Scientist: The target is the lactoferrin binding protein of Campylobacter: MKKSLLFVALCAFAGQLAAAEMPAACEEYKKVSYDFIDSMAKQAQAQGKKDFDVAATKKEFEADYASIKKMSKEEQESTCNQGIAEVKELENMLKMMGSIK

The starting design is an antibody Fv: VH: EVQLVESGGGVVQPGRSLRLSCAASGFPFFFATMHWVRQAPGKGLEWVAVIIFNESLKYYADSVKGRFTISRDNSKSTLYLQMNNLRAEDTAVYYCARGLYYDSDDDDDDYEAIAYWGQGTLVTVSS VL: QSVLTQPPSVSAAPGQKVTISCSGSSSLIGSNSLSWYQQLPGTAPKLLIYDVSKRPSGIPDRFSGSKSGTSATLGITGLQTGDEADYYCGTPDSSLNRYVFGGGTKLTVL

Folding the sequences together gives this model.
């Protein structure tokens, strides 16, 4: 029986086991993205708009986010850092327009 | 790096419909502000439509409002333009383009520039 | 009809300097930032200048931009035959419900 943890440990570098999850930048990207989506939903409700579906929007984000999981770890980190910057700039622009708080 | 590849152009008769696609890669598509811009032969650039974030924030030029629909599929990183009731004046090269928001150095508001452009797809509306 | 006005054409010899103007309302140019786009013959437009005067990576410093009042200016020094192109100014409308391009300026290098 060659199902030992030693075989898995030899193939699973400590970094690979820790990297089974996305880089820290990608966890932040997901967090700021969810916070932004929630912010948009609150603003839509305050304006009486009925067409903003938070659950569907988060599902769409998760589909896009899943494509990042297919990238190399270096590409994931670069892409997620770029995504964080873009969410922040978009949020700032929308706040100045009065579209969100 | 950033790539935008349009497809779906062709020759169609007036009153018909056509759907353009734009395959995007090399950037996080979900939050990208995406535009369609067209250029009639020998003419200047004409902005057509934008989708900011999602289906709730879509805007159109008056010349296409009610006939064209911009949409996106984030799971495929693809932008669409559905063009209904086409007219001769819709004949143009259609560019898929990505807007970026920049923080201004001066105390001004953040601004959008149309930073990346596809190579375009030709739509010809002719009898 | 574009709400951003550009001269239809400008020309200059290789090595010289040319400027291209873009004029509009105070609510459009005076209050908003502005970008310039270059379209070489038979190609897609590309971003040349953003936020009035900033150059994207890869754009040489002989391209410059400025704004004064309701007019923006693209400057090109050390003209090369490869600079022959159409040049467009562009800005978001202050409402951000649309994006607006100037009518375009054809640069001819003699």
């Amino acid at each position: 029986m060659k199902k030992s943890l030693l075989f898995v440990a030899l193939c699973a570098f400590a970094g690979q086991l820790a990297a089974a999850e996305m880089p820290a930048a990608c966890e932040e990207y997901k967090k700021v993205s969810y916070d932004f989506i929630d912010s948009m939903a609150k603003q839509a409700q305050a304006q009486g708009k009925k067409d903003f579906d938070v659950a569907a929007t988060k599902k769409e984000f998760e589909a896009d986010y899943a494509s990042i999981k297919k990238m190399s770890k270096e590409e994931q980190e670069s892409t997620c850092n770029q995504g964080i910057a873009e969410v922040k700039e978009l949020e700032n622009m929308l706040k100045m327009m009065g579209s969100i708080k | 790096e950033v790539q935008l590849v349009e497809s779906g152009g062709g020759v169609v008769q007036p009153g018909r419909s056509l759907r353009l696609s734009c395959a995007a890669s090399g950037f996080p598509f979900f939050f990208a502000t995406m535009h369609w811009v067209r250029q009639a032969p020998g003419k200047g650039l004409e902005w057509v439509a934008v989708i900011i974030f999602n289906e709730s924030l879509k805007y159109y030029a008056d010349s296409v409002k009610g006939r064209f629909t911009i949409s996106r599929d984030n799971s495929k990183s693809t932008l669409y333009l559905q063009m209904n009731n086409l007219r001769a004046e819709d004949t143009a090269v259609y560019y898929c383009a990505r807007g970026l928001y920049y923080d201004s150095d001066d105390d001004d508001d953040d601004y959008e520039a149309i930073a990346y452009w596809g190579q375009g797809t030709l739509v010809t509306v002719s009898s | 009809q574009s709400v951003l006005t550009q001269p239809p054409s400008v020309s200059a010899a290789p090595g010289q300097k040319v400027t291209i103007s873009c004029s509009g309302s105070s609510s459009l140019i005076g209050s908003n930032s502005l970008s310039w786009y270059q379209q070489l013959p038979g190609t897609a437009p590309k971003l040349l200048i953003y936020d009035v005067s900033k150059r994207p990576s890869g754009i040489p410093d002989r391209f410059s931009g400025s704004k004064s009042g309701t007019s923006a200016t693209l400057g090109i020094t050390g003209l090369q035959t490869g600079d022959e192109a159409d040049y467009y100014c562009g800005t978001p409308d202050s409402s951000l419900n649309r994006y607006v391009f100037g009518g375009g300026t054809k640069l001819t290098v003699l």

Where do they meet?

Colleague: Every structure and binding effect here is predicted, and none is measured. H: and L: mark the heavy and light chains, unprefixed residues are the target's, and numbering is sequential along each chain.

The site is mostly helical, with hydrophobic residues such as F36, M40, F61 and L90 alongside acidic E60, D64, E86 and E89. H:F30 and H:F31 in CDR-H1, H:F53 in CDR-H2 and H:Y101 in CDR-H3 supply aromatic packing, while H:R98 forms a salt bridge with E86.

Scientist: The first step combines H:F30Y and H:Y101F. H:F30 lies against I37, E60, F61 and D64, and H:Y101 against E89, L90 and M93. What is your estimate for binding?

Colleague: Likely greatly impaired. No reliable pose emerges, so contacts cannot show whether adding one hydroxyl or removing the other matters more.

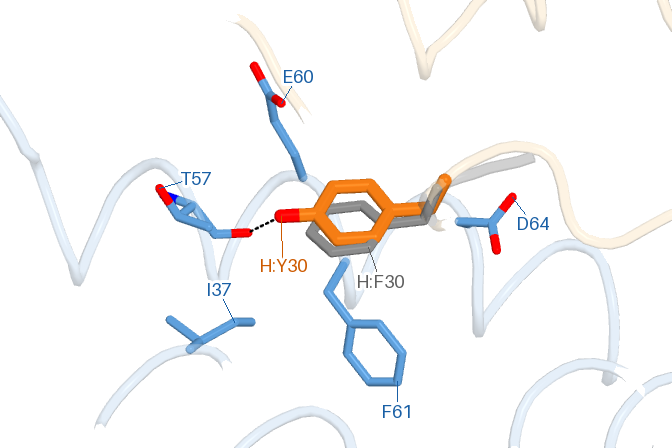
H:F30Y is shown with the old side chain gray, the new one orange, and target residues I37, T57, E60, F61 and D64 blue. Each close-up shows one of several predicted models, with close polar atoms joined by dashes; some don't hold up in repeat predictions, and the text doesn't count them.

Scientist: Would H:P28L, H:F31A, H:F53R and L:N32D strengthen the grip? H:P28 touches T79, H:F31 sits among Y29, S33, F36, F61 and V87, and H:F53 meets F36 and M40. L:N32 has no stable contact.

Colleague: No, the predicted grip is far weaker, and the pose is uncertain. Stripping aromatic rings from a hydrophobic surface is a plausible cause, though no change is isolated.

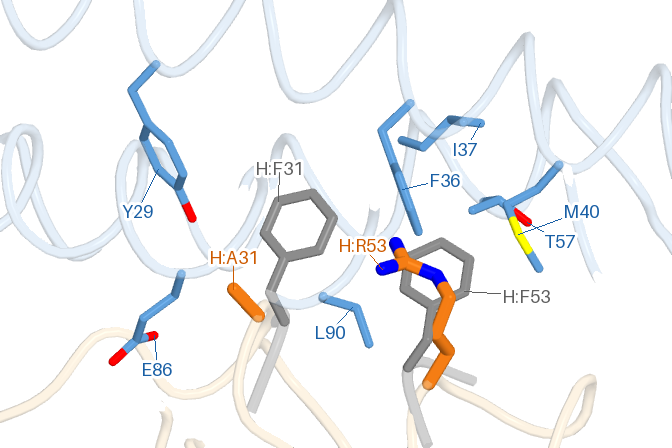
H:F53R and H:F31A are overlaid on the earlier pose near Y29, F36, M40 and L90.

Scientist: How does H:P28F with H:N54I, H:E55A and H:D103P rank against the start? H:P28 meets T79, H:N54 grazes F52, H:E55 has no regular partner, and H:D103 sits near the like-charged E89.

Colleague: Far below it in predicted binding, with no dependable pose. Any relief of charge repulsion seems to be outweighed.

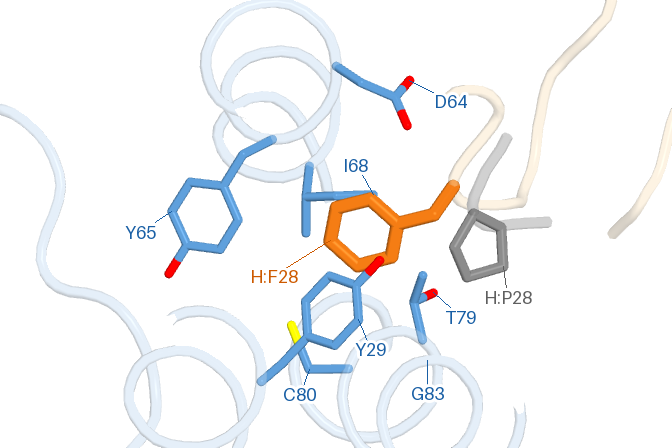
H:P28F appears with Y29, D64, I68 and T79.

Scientist: Can you tell me whether H:F29Y with H:F31L improves or worsens binding? H:F29 only brushes D64, while H:F31 occupies the patch around F36 and F61.

Colleague: It worsens predicted binding sharply. The pose is unresolved, but leucine may fill that aromatic patch less well than a ring does.

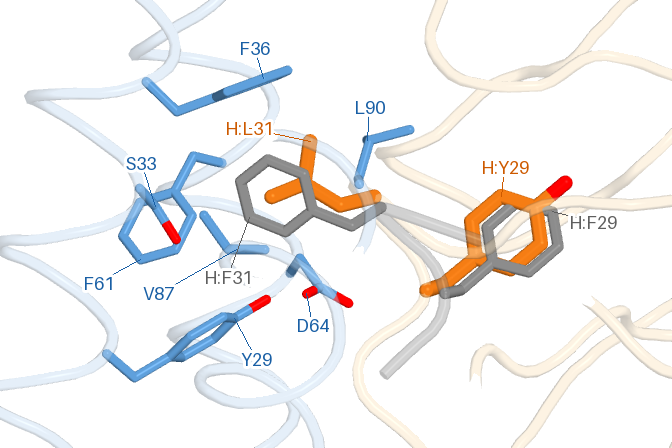
H:F31L and H:F29Y appear with Y29, F36, F61 and D64.

Scientist: L:S94, in CDR-L3, makes no lasting contact. Would L:S94K be worth keeping?

Colleague: Yes, predicted binding improves, making this the best design so far. The lysine has no steady partner either, so contacts don't explain the gain. Longer-range attraction to the acidic site is one possibility.

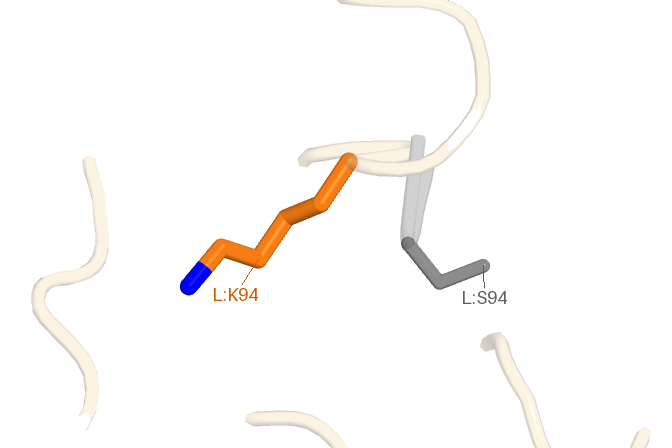
L:S94K is shown with the old binder overlaid on the new pose and no target residue close enough to draw.

Scientist: H:T33, in CDR-H1, just reaches E86. What do you estimate for H:T33S?

Colleague: It likely impairs binding. Serine loses that faint contact, and threonine's methyl group may also help support the loop.

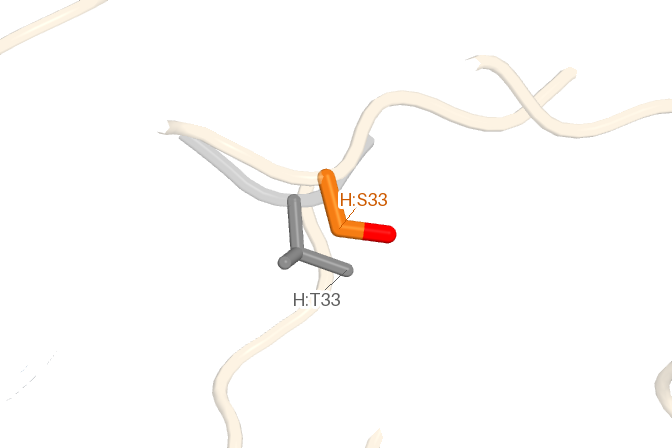
H:T33S is shown with no target residue in drawing range.

Scientist: Would H:F27Y with H:L100F tighten the grip? H:F27 in CDR-H1 skims M71, and H:L100 in CDR-H3 skims Q82 and E86.

Colleague: Yes, modelled binding is far stronger, and both changes carry forward. H:Y27 lies against T79 and Q82 and hydrogen-bonds to the backbone of T79 and G83. H:F100 covers A85, E86 and E89. The pose shifts, bringing H:Y102 onto Q82 and A85 and taking H:Y101 off E89. Both changes turn marginal contacts into substantial ones, so either could contribute.

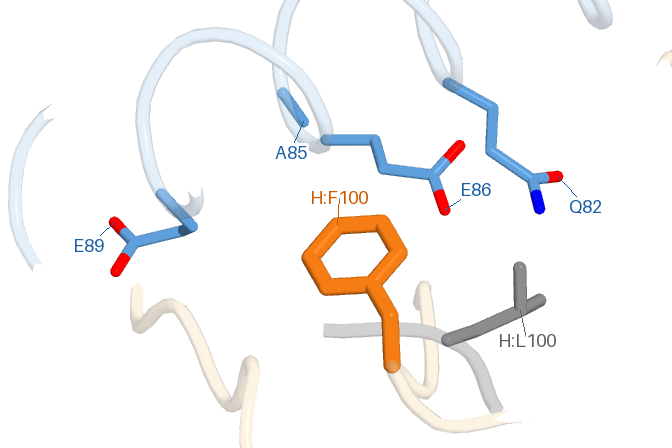
H:L100F appears with Q82, A85, E86 and E89.

Scientist: H:Y59, in CDR-H2, rests on M97. Where does H:Y59L rank against the best design so far?

Colleague: About level in predicted binding, and it is not adopted. Leucine gives up M97, which suggests that contact adds little.

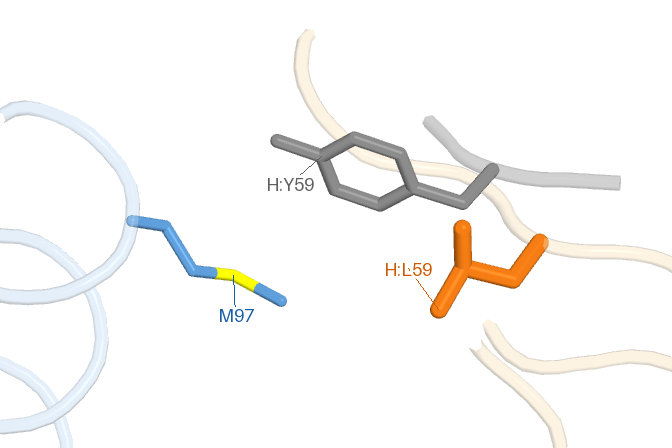
H:Y59L appears with M97.

Scientist: Do H:Y27F, H:N54G, H:F100P and L:K94S together improve or worsen binding? H:Y27 and H:F100 hold the contacts you just described, H:N54 grazes M40 and F52, and L:K94 now touches M96.

Colleague: They are predicted to worsen it greatly. H:F27 lacks the hydroxyl for those backbone bonds, H:P100 hardly reaches E86, and H:G54 and L:S94 have no stable contacts. H:Y111 also leaves L90 and M93. The losses probably add up.

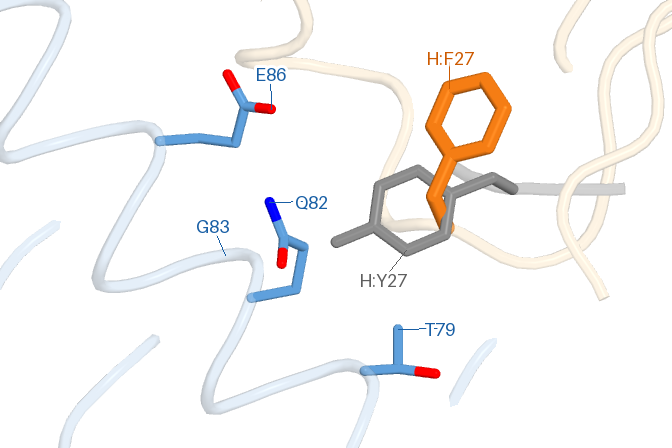
H:Y27F appears with T79, Q82, G83 and E86.

Scientist: H:F53 now presses against F36, M40 and L90. Would H:F53G be worth adopting?

Colleague: No, computed binding declines steeply. Glycine only skims M40 and L90, and a new contact between H:L57 and M97 does not compensate. This hydrophobic patch appears to need a bulky side chain over it.

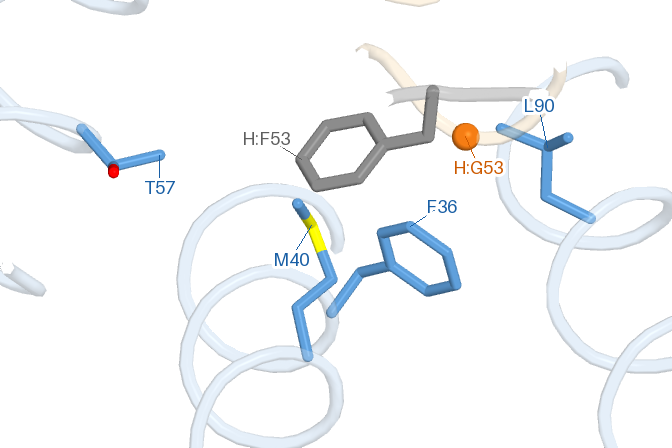
H:F53G appears with F36, M40, T57 and L90.

Scientist: Estimate the effect of H:F29N with H:Y102S. H:F29 has a backbone hydrogen bond to D64, and H:Y102 lies on Q82 and A85.

Colleague: They likely impair binding severely. H:N29 only grazes D64 and H:S102 only grazes A85. H:N74 loses its hydrogen bond to E60, and H:F100 loses A85. The original rings may brace their loops as well as support direct contacts.

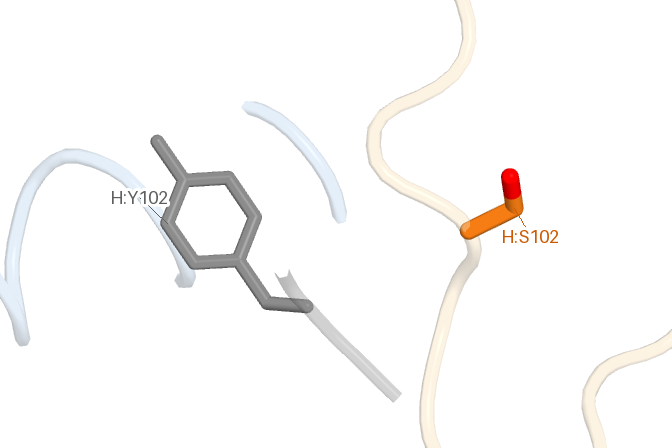
H:Y102S is shown with the old binder overlaid on the new pose and no target residue near enough to draw.

Scientist: Would H:F30L with H:I52R strengthen the hold? H:F30 contacts I37, T57, E60, F61 and D64, and H:I52 in CDR-H2 contacts M93.

Colleague: No, the expected hold is far weaker. The antibody adopts a different pose, with H:L30 on F36 and M40, and H:R52 forming a salt bridge to D64 and a hydrogen bond to the A63 backbone. These attractive contacts apparently cannot replace the original arrangement.

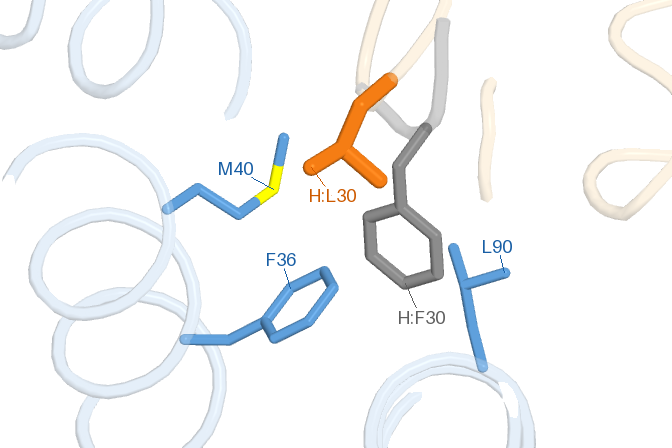
H:F30L appears with F36, M40 and L90, with the old binder overlaid on the new pose.

Scientist: How does H:F30Y alone rank, starting from those same H:F30 contacts?

Colleague: Far below the best design so far in predicted binding. Tyrosine keeps E60, F61 and D64 but loses I37 and T57, and H:N74 loses its bond to E60. The extra hydroxyl may be hard to accommodate here, which could also account for the first step.

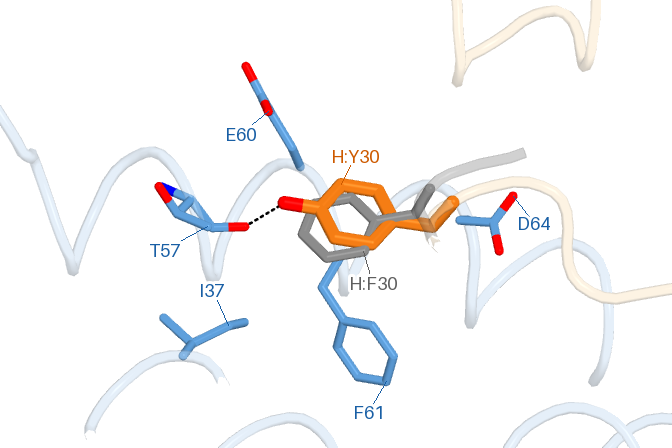
H:F30Y appears with I37, T57, E60, F61 and D64.

Scientist: Can you tell me what H:Y27E, H:F31W, H:D109Y and H:Y111F do to binding? H:Y27 engages T79, Q82 and G83, and H:F31 sits in its patch around F36 and F61. In CDR-H3, H:D109 lies against the like-charged E89, and H:Y111 covers E89, L90 and M93.

Colleague: They improve it in the prediction, and all four are kept. H:W31 retains the old contacts, adds I37, M40 and L90, and hydrogen-bonds to S33, as its larger ring and NH group allow. H:Y109 meets A85 and replaces charge repulsion with a hydrogen bond to E89. H:E27 bonds to Q82, and H:F111 keeps the same partners.

Meanwhile, H:F30 loses I37 and T57, and the H:R98 salt bridge disappears. H:W31 and H:Y109 look helpful chemically, but neither is tested alone.

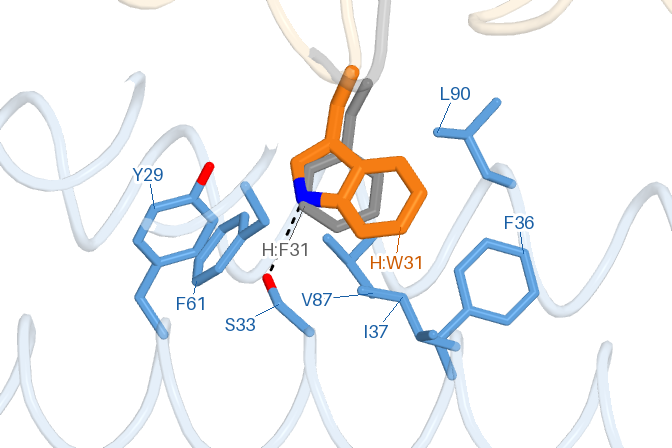
H:F31W appears with Y29, S33, F36, I37, F61, V87 and L90.

Scientist: Would H:I52P with H:Y102I be worth keeping? H:I52 touches M93, and H:Y102 now spans N81, Q82 and A85.

Colleague: No, predicted binding falls a long way. Proline loses M93, isoleucine sits on A85 and E86, and the pose shifts. H:W31 leaves F61 and E86, while H:E27 approaches the negative E86. Disturbing these loops seems to unseat CDR-H1 too.

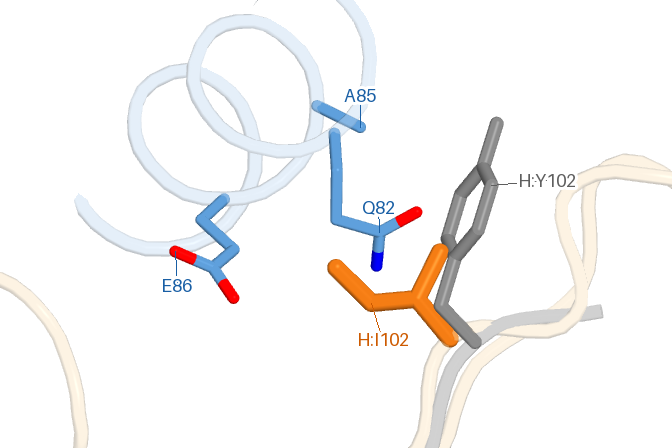
H:Y102I appears with Q82, A85 and E86, with the old binder overlaid on the new pose.

Scientist: H:P28 nestles against I68 and T79. What is your estimate for H:P28K?

Colleague: It likely impairs binding greatly. Lysine touches D64 and T79, but the pose shifts. Despite some new contacts elsewhere, H:F30 loses its backbone bond to D64, and H:W31 loses M40 and its bond to S33. Proline's rigidity may position the loop, which fits the earlier variants carrying leucine or phenylalanine here.

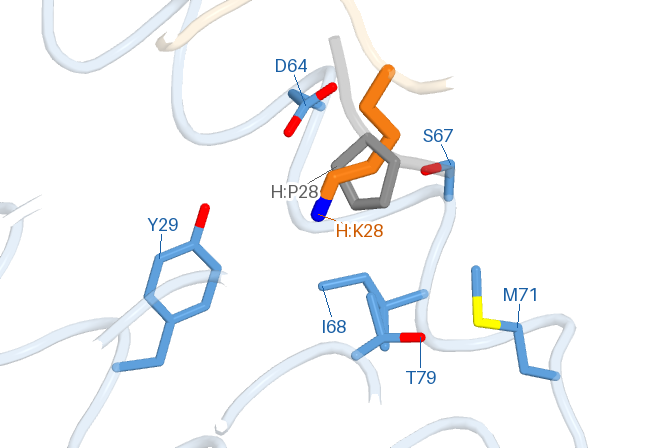
H:P28K appears with D64, S67, I68 and T79.

Scientist: H:F100 lies across Q82, A85 and E86. Would H:F100Y strengthen the grip?

Colleague: No, the modelled grip is much weaker. Tyrosine retains only E86. Leucine and proline also made little contact here, so the spot seems to suit a flat ring without a polar tip.

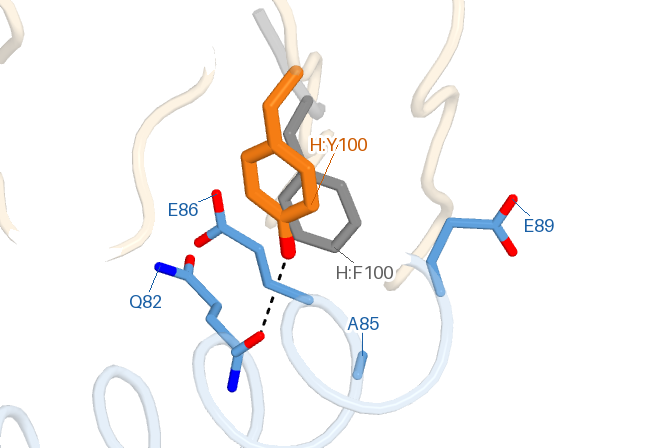
H:F100Y appears with Q82, A85, E86 and E89.

Scientist: Which design comes out best overall?

Colleague: The one carrying H:F27E, H:F31W, H:L100F, H:D109Y, H:Y111F and L:S94K relative to the start. Its predicted binding is far better than the starting design's, and its interface is modelled with confidence.

Its sequence is: VH: EVQLVESGGGVVQPGRSLRLSCAASGEPFFWATMHWVRQAPGKGLEWVAVIIFNESLKYYADSVKGRFTISRDNSKSTLYLQMNNLRAEDTAVYYCARGFYYDSDDDDYDFEAIAYWGQGTLVTVSS VL: QSVLTQPPSVSAAPGQKVTISCSGSSSLIGSNSLSWYQQLPGTAPKLLIYDVSKRPSGIPDRFSGSKSGTSATLGITGLQTGDEADYYCGTPDKSLNRYVFGGGTKLTVL

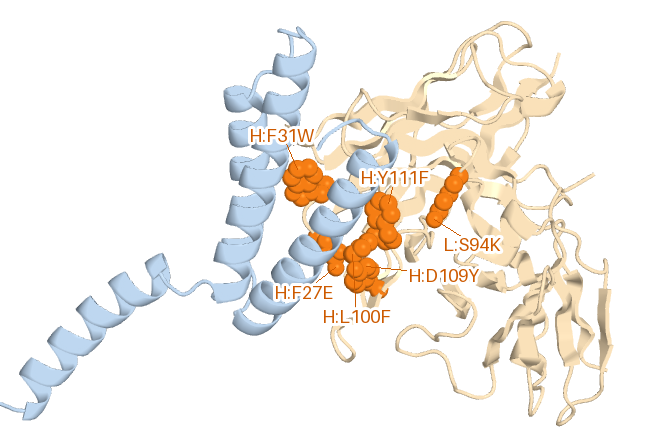
The whole final complex shows the target in pale blue, the binder in pale orange, and side chains that differ from the start as orange spheres.

Scientist: So what does this target want from a binder?

Colleague: The predictions favor large aromatic side chains over F36, M40 and L90, supplied by H:W31 and H:F53, with H:I52 and H:F111 extending the hydrophobic cover to M93. In CDR-H1 they also favor proline at H:28, phenylalanine at H:30, and intact backbone hydrogen bonds to D64.

Along the helix from N81 to E89, they favor the rings of H:F100, H:Y102 and H:Y109, with a hydrogen-bonding side chain at H:27. Several of those preferences rest on grouped changes. Lysine at L:94 improves predicted binding by itself, for unclear reasons, while H:59 tolerates leucine.

They argue against shrinking the central aromatics, trimming H:T33, or adding a hydroxyl at H:30 or H:100. Positive charge is no general remedy for this acidic site either: variants that bring lysine or arginine to D64 also move the pose, and are predicted to bind far more weakly.